Scientist: The surface this antibody Fv covers spans helices, strands and a loop of a winged helix-turn-helix transcriptional regulator from the TACK group, and mixes hydrophobic side chains with lysine and arginines.

The target sequence: MVKLNKTDEKIVNTLKEAKKALTLQELADLTGEPSKKIFRSLRKLFENEIVSTQARKYSLLFEDLKAIKTKLASKGEEPDV

The starting Fv: VH: QVQLVQSGAEVKKPGSSVKVSCKASGGSVDDYPISWVRQAPGQGLEWMGWILLIVDKTNYAQKFQGRVIITADESSNTAYMELNSLKSEDTAVYYCAKGPNFLDVPVSLVDPSQLEIWGQGTMVTVSS VL: DIVLTQTPLSLPVSLGDQASISCRSSQSLLDSNGITLLHWYLQKPGQSPKLLIYKVSNRFSGVPDRFSGSGSGTDFTLKISRVEAEDLGVYFCSQTTPKTPYTFGAGTKLELK

How do they meet?

Colleague: The structures and effects are all computational, with a prediction rather than an assay deciding each outcome. Numbering runs sequentially along each chain; antibody residues are marked heavy or light, and all others belong to the target.

Heavy D30 forms salt bridges with target K36 and R40, CDR-H2 lies along the same helix, and CDR-H3 spreads from L24 across F39 to Y58. Each step modifies the template, the best design so far.

Scientist: What about heavy L52M with heavy P106D?

Colleague: Heavy L52, in CDR-H2, grazes R43, while heavy P106, in CDR-H3, skims R56 and Y58. Predicted affinity increases, and both swaps enter the template. The methionine finds no lasting contact, but the aspartate rests against T53 and R56, hydrogen-bonding to T53 and the R56 backbone. Those bonds plausibly help, though this step does not separate the swaps.

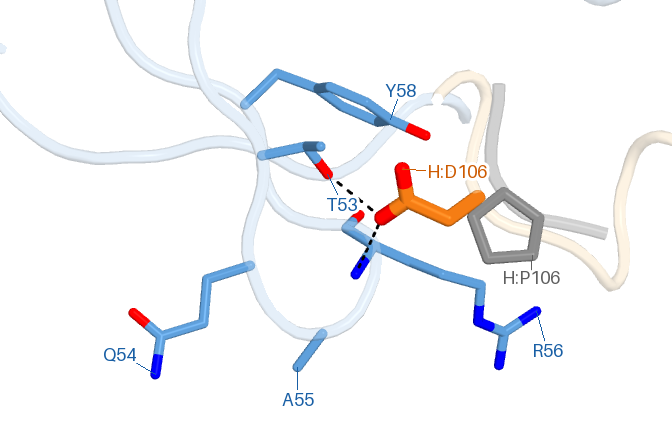
Heavy P106D near target T53, R56 and Y58, with the old side chain gray, the new one orange and target residues blue. In every panel, a dashed line is a polar contact in that particular model; the text goes by what most predictions agree on, which may be fewer bonds.

Scientist: And heavy F102Y, heavy L103M and heavy D106L together?

Colleague: All sit in CDR-H3. Heavy F102 touches F39, heavy L103 meets L24 and S35 and bonds through its backbone to R56, and heavy D106 holds T53 and R56. Predicted affinity decreases, so the template stays. No reliable pose emerges. Leucine cannot make the aspartate's side-chain hydrogen bonds, which may be part of the cost.

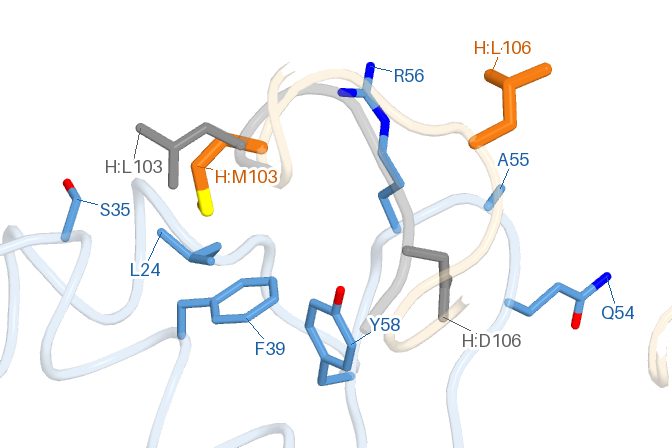
Heavy D106L and heavy L103M, overlaid on the earlier pose, near target L24, S35 and R56.

Scientist: What does heavy V107M do?

Colleague: This CDR-H3 valine nestles among F39, L42, R43 and Y58, its backbone hydrogen-bonding to the last two. Predicted affinity is about unchanged, and valine stays. Methionine also reaches F46, and heavy D30 gains a bridge to R40, but the backbone bonds from heavy 107 and heavy L109 to R43 disappear. Gains and losses may cancel.

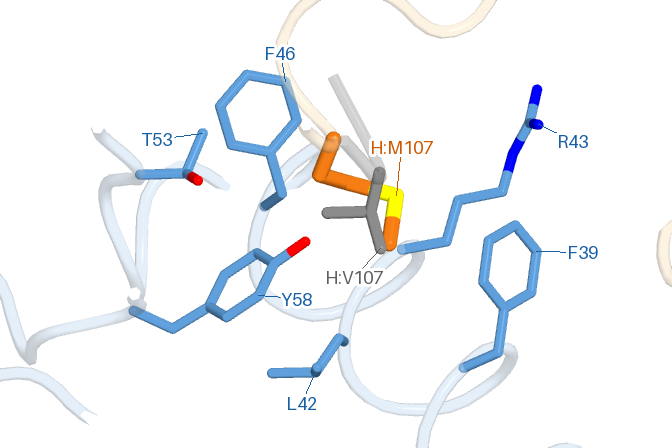
Heavy V107M among target F39, L42, R43, F46 and Y58.

Scientist: Suppose heavy F102A comes with heavy D104V?

Colleague: The phenylalanine leans on F39, and the aspartate, also in CDR-H3, bonds to R56 through its backbone. The pair decreases predicted affinity and is dropped. The modelled placement is uncertain, but losing an aromatic ring and a negative charge near an arginine could each hurt.

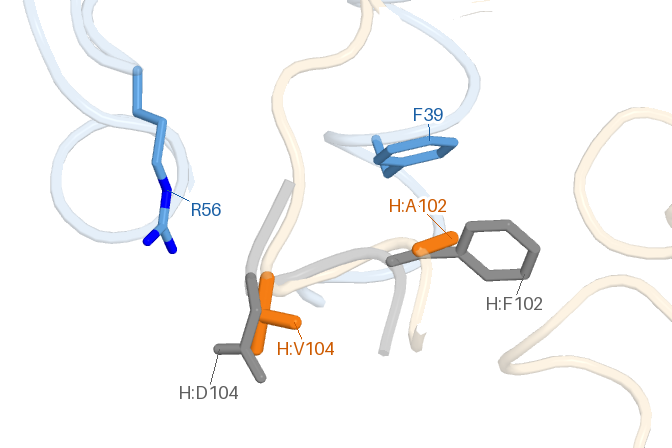
Heavy F102A and heavy D104V beside target F39 and R56.

Scientist: How about heavy V105I?

Colleague: That CDR-H3 valine only brushes R56 and Y58. Predicted affinity increases, and isoleucine joins the template. It settles against F39, so its extra carbon probably improves hydrophobic packing. Nearby, heavy D104 gains a salt bridge to R56, and heavy F102 takes over the S35 contact from heavy L103.

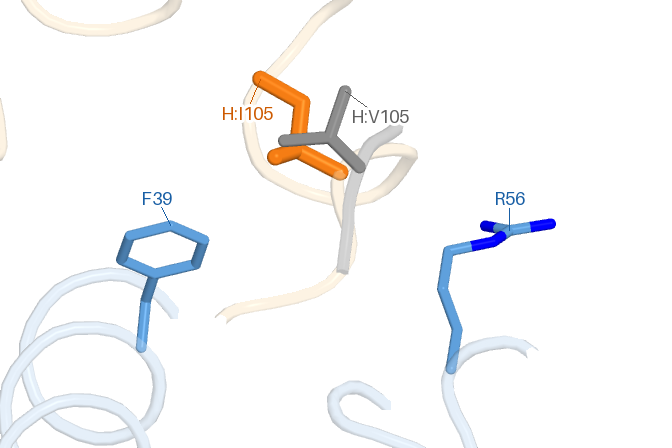
Heavy V105I with target F39 and R56.

Scientist: And heavy L103Q?

Colleague: The leucine now offers only its backbone bond to R56. With glutamine, predicted affinity increases, and the swap is kept. It retains that bond, touches L24 and hydrogen-bonds to S35, while heavy F102 also reaches L24. An amide seems better suited than a hydrocarbon to the serine's hydroxyl.

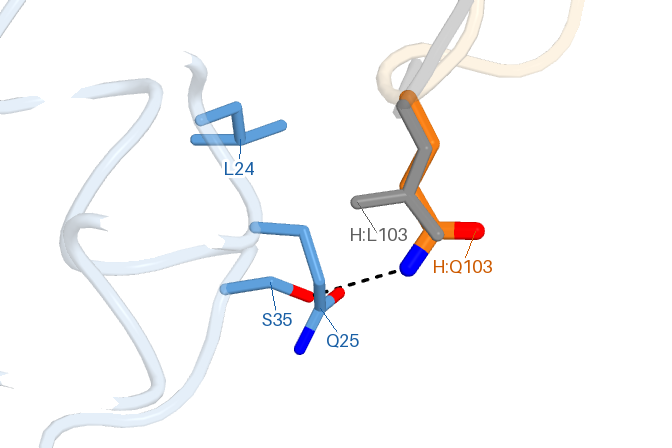
Heavy L103Q near target L24, Q25 and S35.

Scientist: What follows from heavy K57R, heavy F102L and heavy I105V?

Colleague: Heavy K57, in CDR-H2, has no stable contact in this template. Heavy F102 spans L24, S35, K36 and F39, and heavy I105 touches F39. Predicted affinity decreases sharply; the template stands. Leucine keeps only F39, valine scarcely reaches it, and arginine pairs with E47 but sits near the positive R43. Salt bridges to R40 and R56 also go. Thinner packing and repulsion may both contribute.

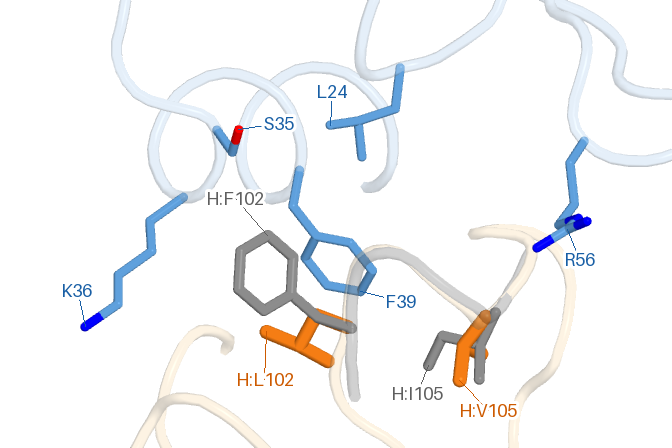
Heavy F102L and heavy I105V with target L24, S35, K36 and F39.

Scientist: What about heavy V110P?

Colleague: This CDR-H3 valine lies against R43. Predicted affinity holds about level, and the swap is not adopted. Proline hardly meets R43, suggesting that this contact matters little.

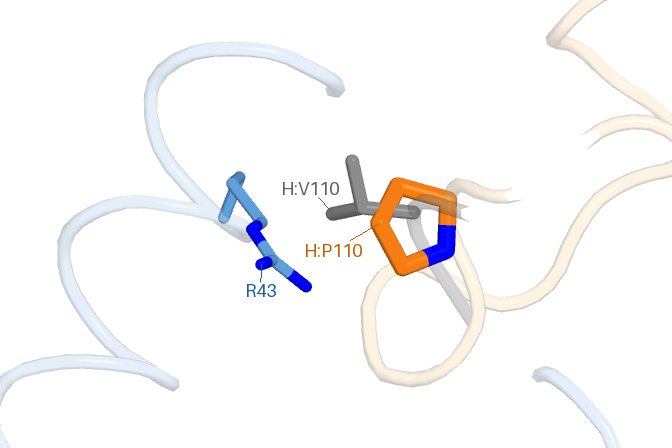
Heavy V110P beside target R43.

Scientist: And heavy P112S, further along that loop?

Colleague: The proline has no persistent target contact. There is little change in predicted affinity, so the template remains. Serine makes none either. Elsewhere, heavy V110 gains F39 and heavy D111 bridges to R43, while heavy Q103 loses L24 and heavy D104 loses its R56 bridge, perhaps an even trade.

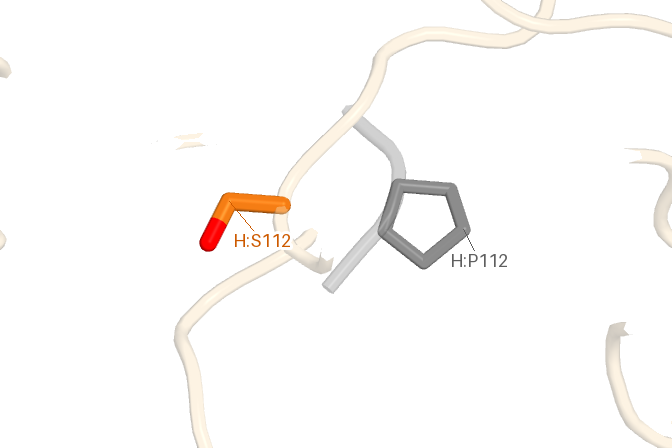
Heavy P112S, with the old binder overlaid on the new pose and no target residue close enough to draw.

Scientist: How does heavy F102W fare?

Colleague: Phenylalanine covers L24, S35, K36 and F39. Predicted affinity decreases, and tryptophan is set aside. It touches the same residues, and heavy V55 gains R43, but heavy Q103 loses L24 and S35, and heavy D104 loses its R56 bridge. The larger ring probably disturbs its neighbours.

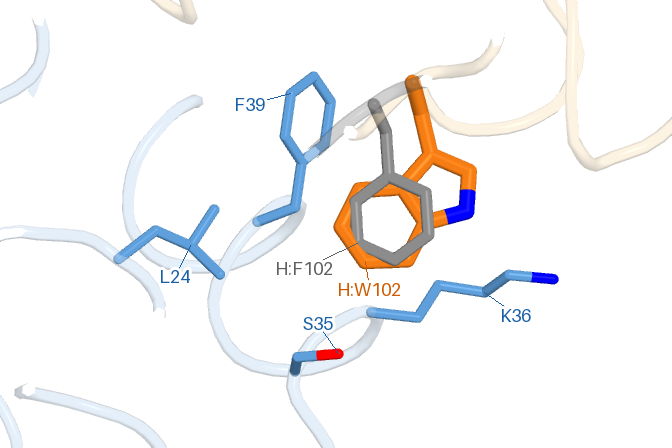
Heavy F102W against target L24, S35, K36 and F39.

Scientist: What of heavy F102M with heavy V107F?

Colleague: Heavy F102 covers that same patch, while heavy V107 sits among F39, L42, R43, F46 and Y58. A large decrease in predicted affinity follows, and neither is kept. Without a trustworthy pose, contacts cannot explain it, though a ring may crowd the valine's site.

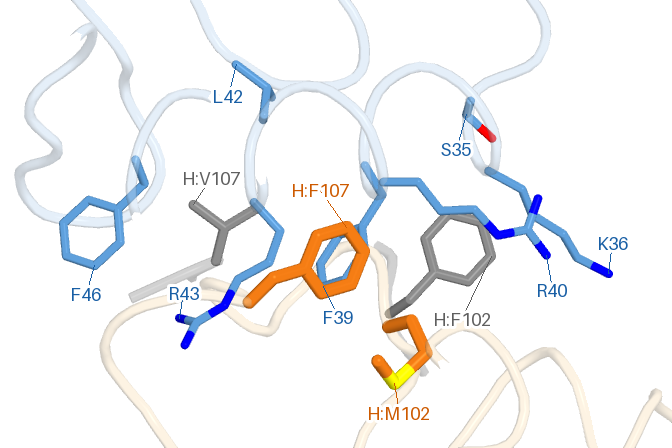
Heavy V107F and heavy F102M, overlaid on the earlier pose, near target K36, F39, R43 and F46.

Scientist: Take heavy K57D, heavy V110P and heavy D111G. What happens?

Colleague: Of the old residues, only heavy V110 steadily touches the target, at R43. Predicted affinity increases, and all three enter the template. The new aspartate forms a salt bridge with R43, proline grazes it, and glycine has no steady partner. Heavy V55 gains R43, while heavy Q103 loses its S35 bond. Charge pairing is a likely reason, but the aspartate's effect is not isolated.

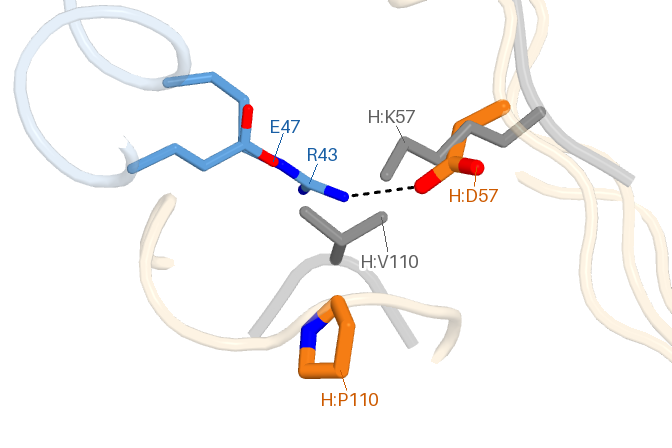
Heavy K57D and heavy V110P near target R43 and E47.

Scientist: What about the reversion heavy M52L?

Colleague: Methionine now rests on F39. Predicted affinity stays much the same, and the template keeps methionine. Leucine only skims F39, so this contact appears dispensable.

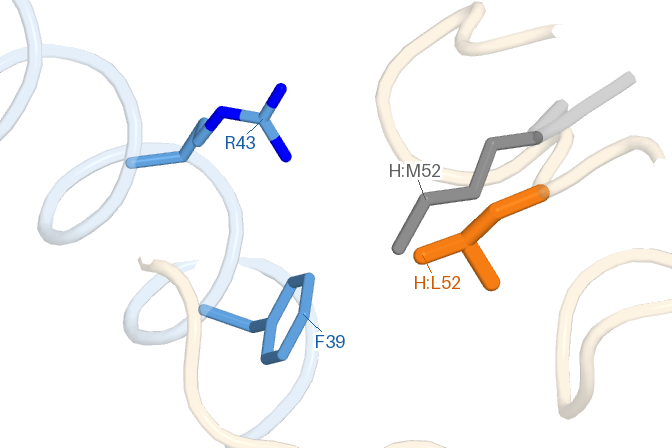
Heavy M52L beside target F39 and R43.

Scientist: And heavy F102G, heavy I105V and heavy V107L?

Colleague: All three old residues touch F39, with heavy F102 extending to L24 and heavy V107 to F46 and Y58. Predicted affinity decreases steeply, leaving the template as it is. No dependable pose results, but the swaps plausibly dismantle the hydrophobic cluster around F39.

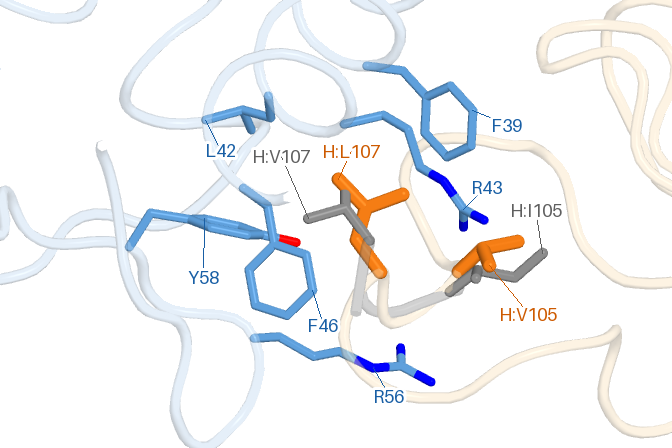
Heavy V107L and heavy I105V near target F39, L42, F46 and Y58.

Scientist: What if heavy I105Y and heavy V107L come with light S32T?

Colleague: Heavy I105 contacts F39, heavy V107 fills the site beside it, and light S32, in CDR-L1, brushes Q54. Predicted affinity decreases greatly, and none is retained. Tyrosine still meets F39, leucine loses F46 and the backbone bond to Y58, and threonine has no stable contact. Heavy F102 loses L24, and hydrogen bonds from heavy Q103 to R56 and heavy D106 to T53 vanish. Added bulk may displace CDR-H3.

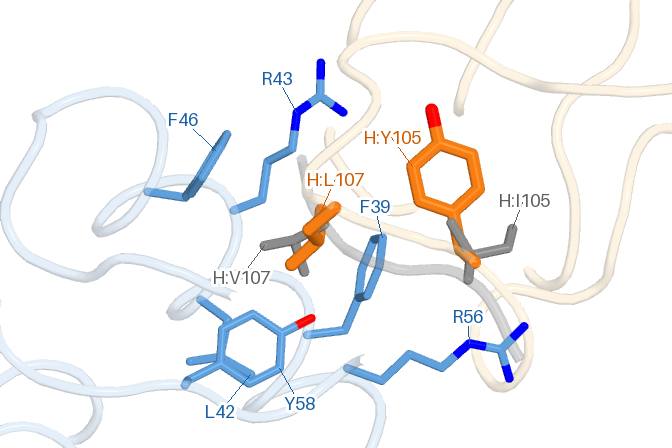
Heavy V107L and heavy I105Y among target F39, F46, R56 and Y58.

Scientist: How about heavy M52L, heavy G99A and heavy P112S?

Colleague: Methionine touches F39; the two CDR-H3 residues lack steady target contacts. Predicted affinity increases, making this the template. Leucine lies against F39, while alanine and serine still have no steady partner. The contacts do not explain the gain; an effect on loop shape is possible.

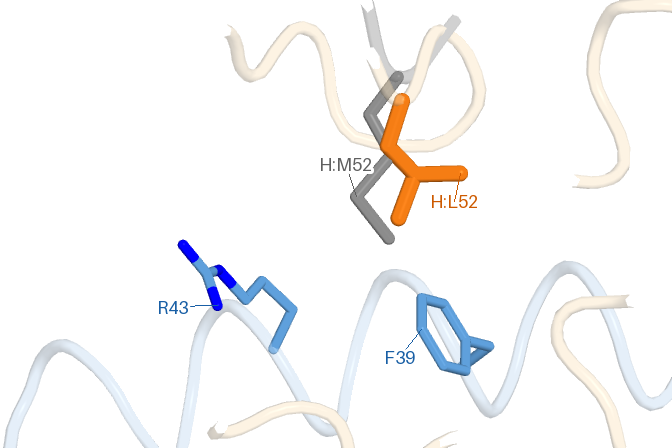
Heavy M52L with target F39 and R43.

Scientist: And heavy Q103E?

Colleague: Here glutamine makes just its backbone bond to R56. Predicted affinity barely moves, so glutamine stays. Glutamate keeps the bond and touches L24, light S32 gains a backbone bond to Q54, and heavy V55 loses R40. The added charge finds no salt bridge, which may be why it adds little.

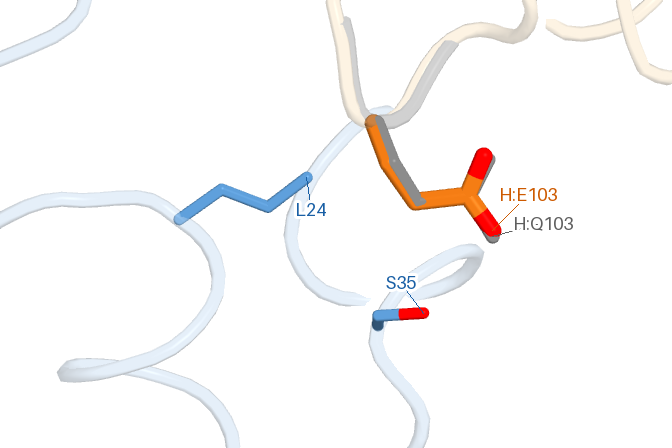
Heavy Q103E near target L24 and S35.

Scientist: Which design comes out best overall?

Colleague: The one carrying heavy-chain swaps K57D, G99A, L103Q, V105I, P106D, V110P, D111G and P112S, with heavy 52 back to leucine. Its predicted affinity is far above the start's, and its interface is confidently modelled.

Its sequence: VH: QVQLVQSGAEVKKPGSSVKVSCKASGGSVDDYPISWVRQAPGQGLEWMGWILLIVDDTNYAQKFQGRVIITADESSNTAYMELNSLKSEDTAVYYCAKAPNFQDIDVSLPGSSQLEIWGQGTMVTVSS VL: DIVLTQTPLSLPVSLGDQASISCRSSQSLLDSNGITLLHWYLQKPGQSPKLLIYKVSNRFSGVPDRFSGSGSGTDFTLKISRVEAEDLGVYFCSQTTPKTPYTFGAGTKLELK

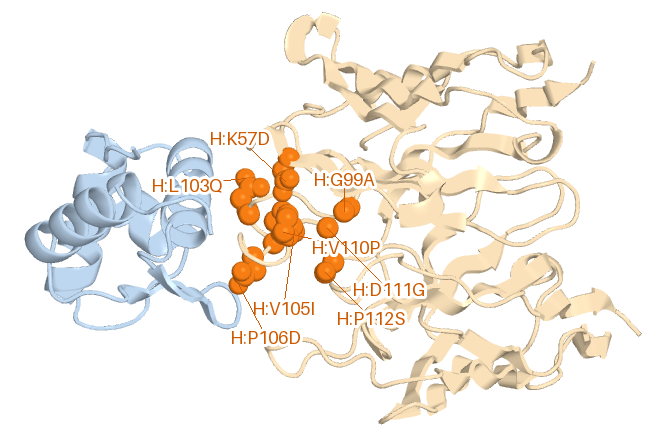
The whole final complex, target pale blue and binder pale orange, with side chains that differ from the start as orange spheres.

Scientist: So what does this target want from a binder?

Colleague: The predictions favor a closely fitted hydrophobic cluster around target F39: phenylalanine at heavy 102, isoleucine at heavy 105 and valine at heavy 107, where methionine is tolerated. Around it they favor aspartates facing positive residues, with heavy 30 and 31 at K36, heavy 30 also at R40, heavy 57 at R43 and heavy 104 at R56. Aspartate at heavy 106 supplies hydrogen bonds to T53 and the R56 backbone, glutamine or glutamate suits heavy 103, and light N33 holds Q54 and A55.

They argue against replacing heavy F102: tryptophan alone lowers predicted affinity, as does every combination that changes it. Leucine or phenylalanine at heavy 107, tyrosine at heavy 105, leucine at heavy 106 and arginine at heavy 57 also look risky, though that evidence comes only from combined swaps.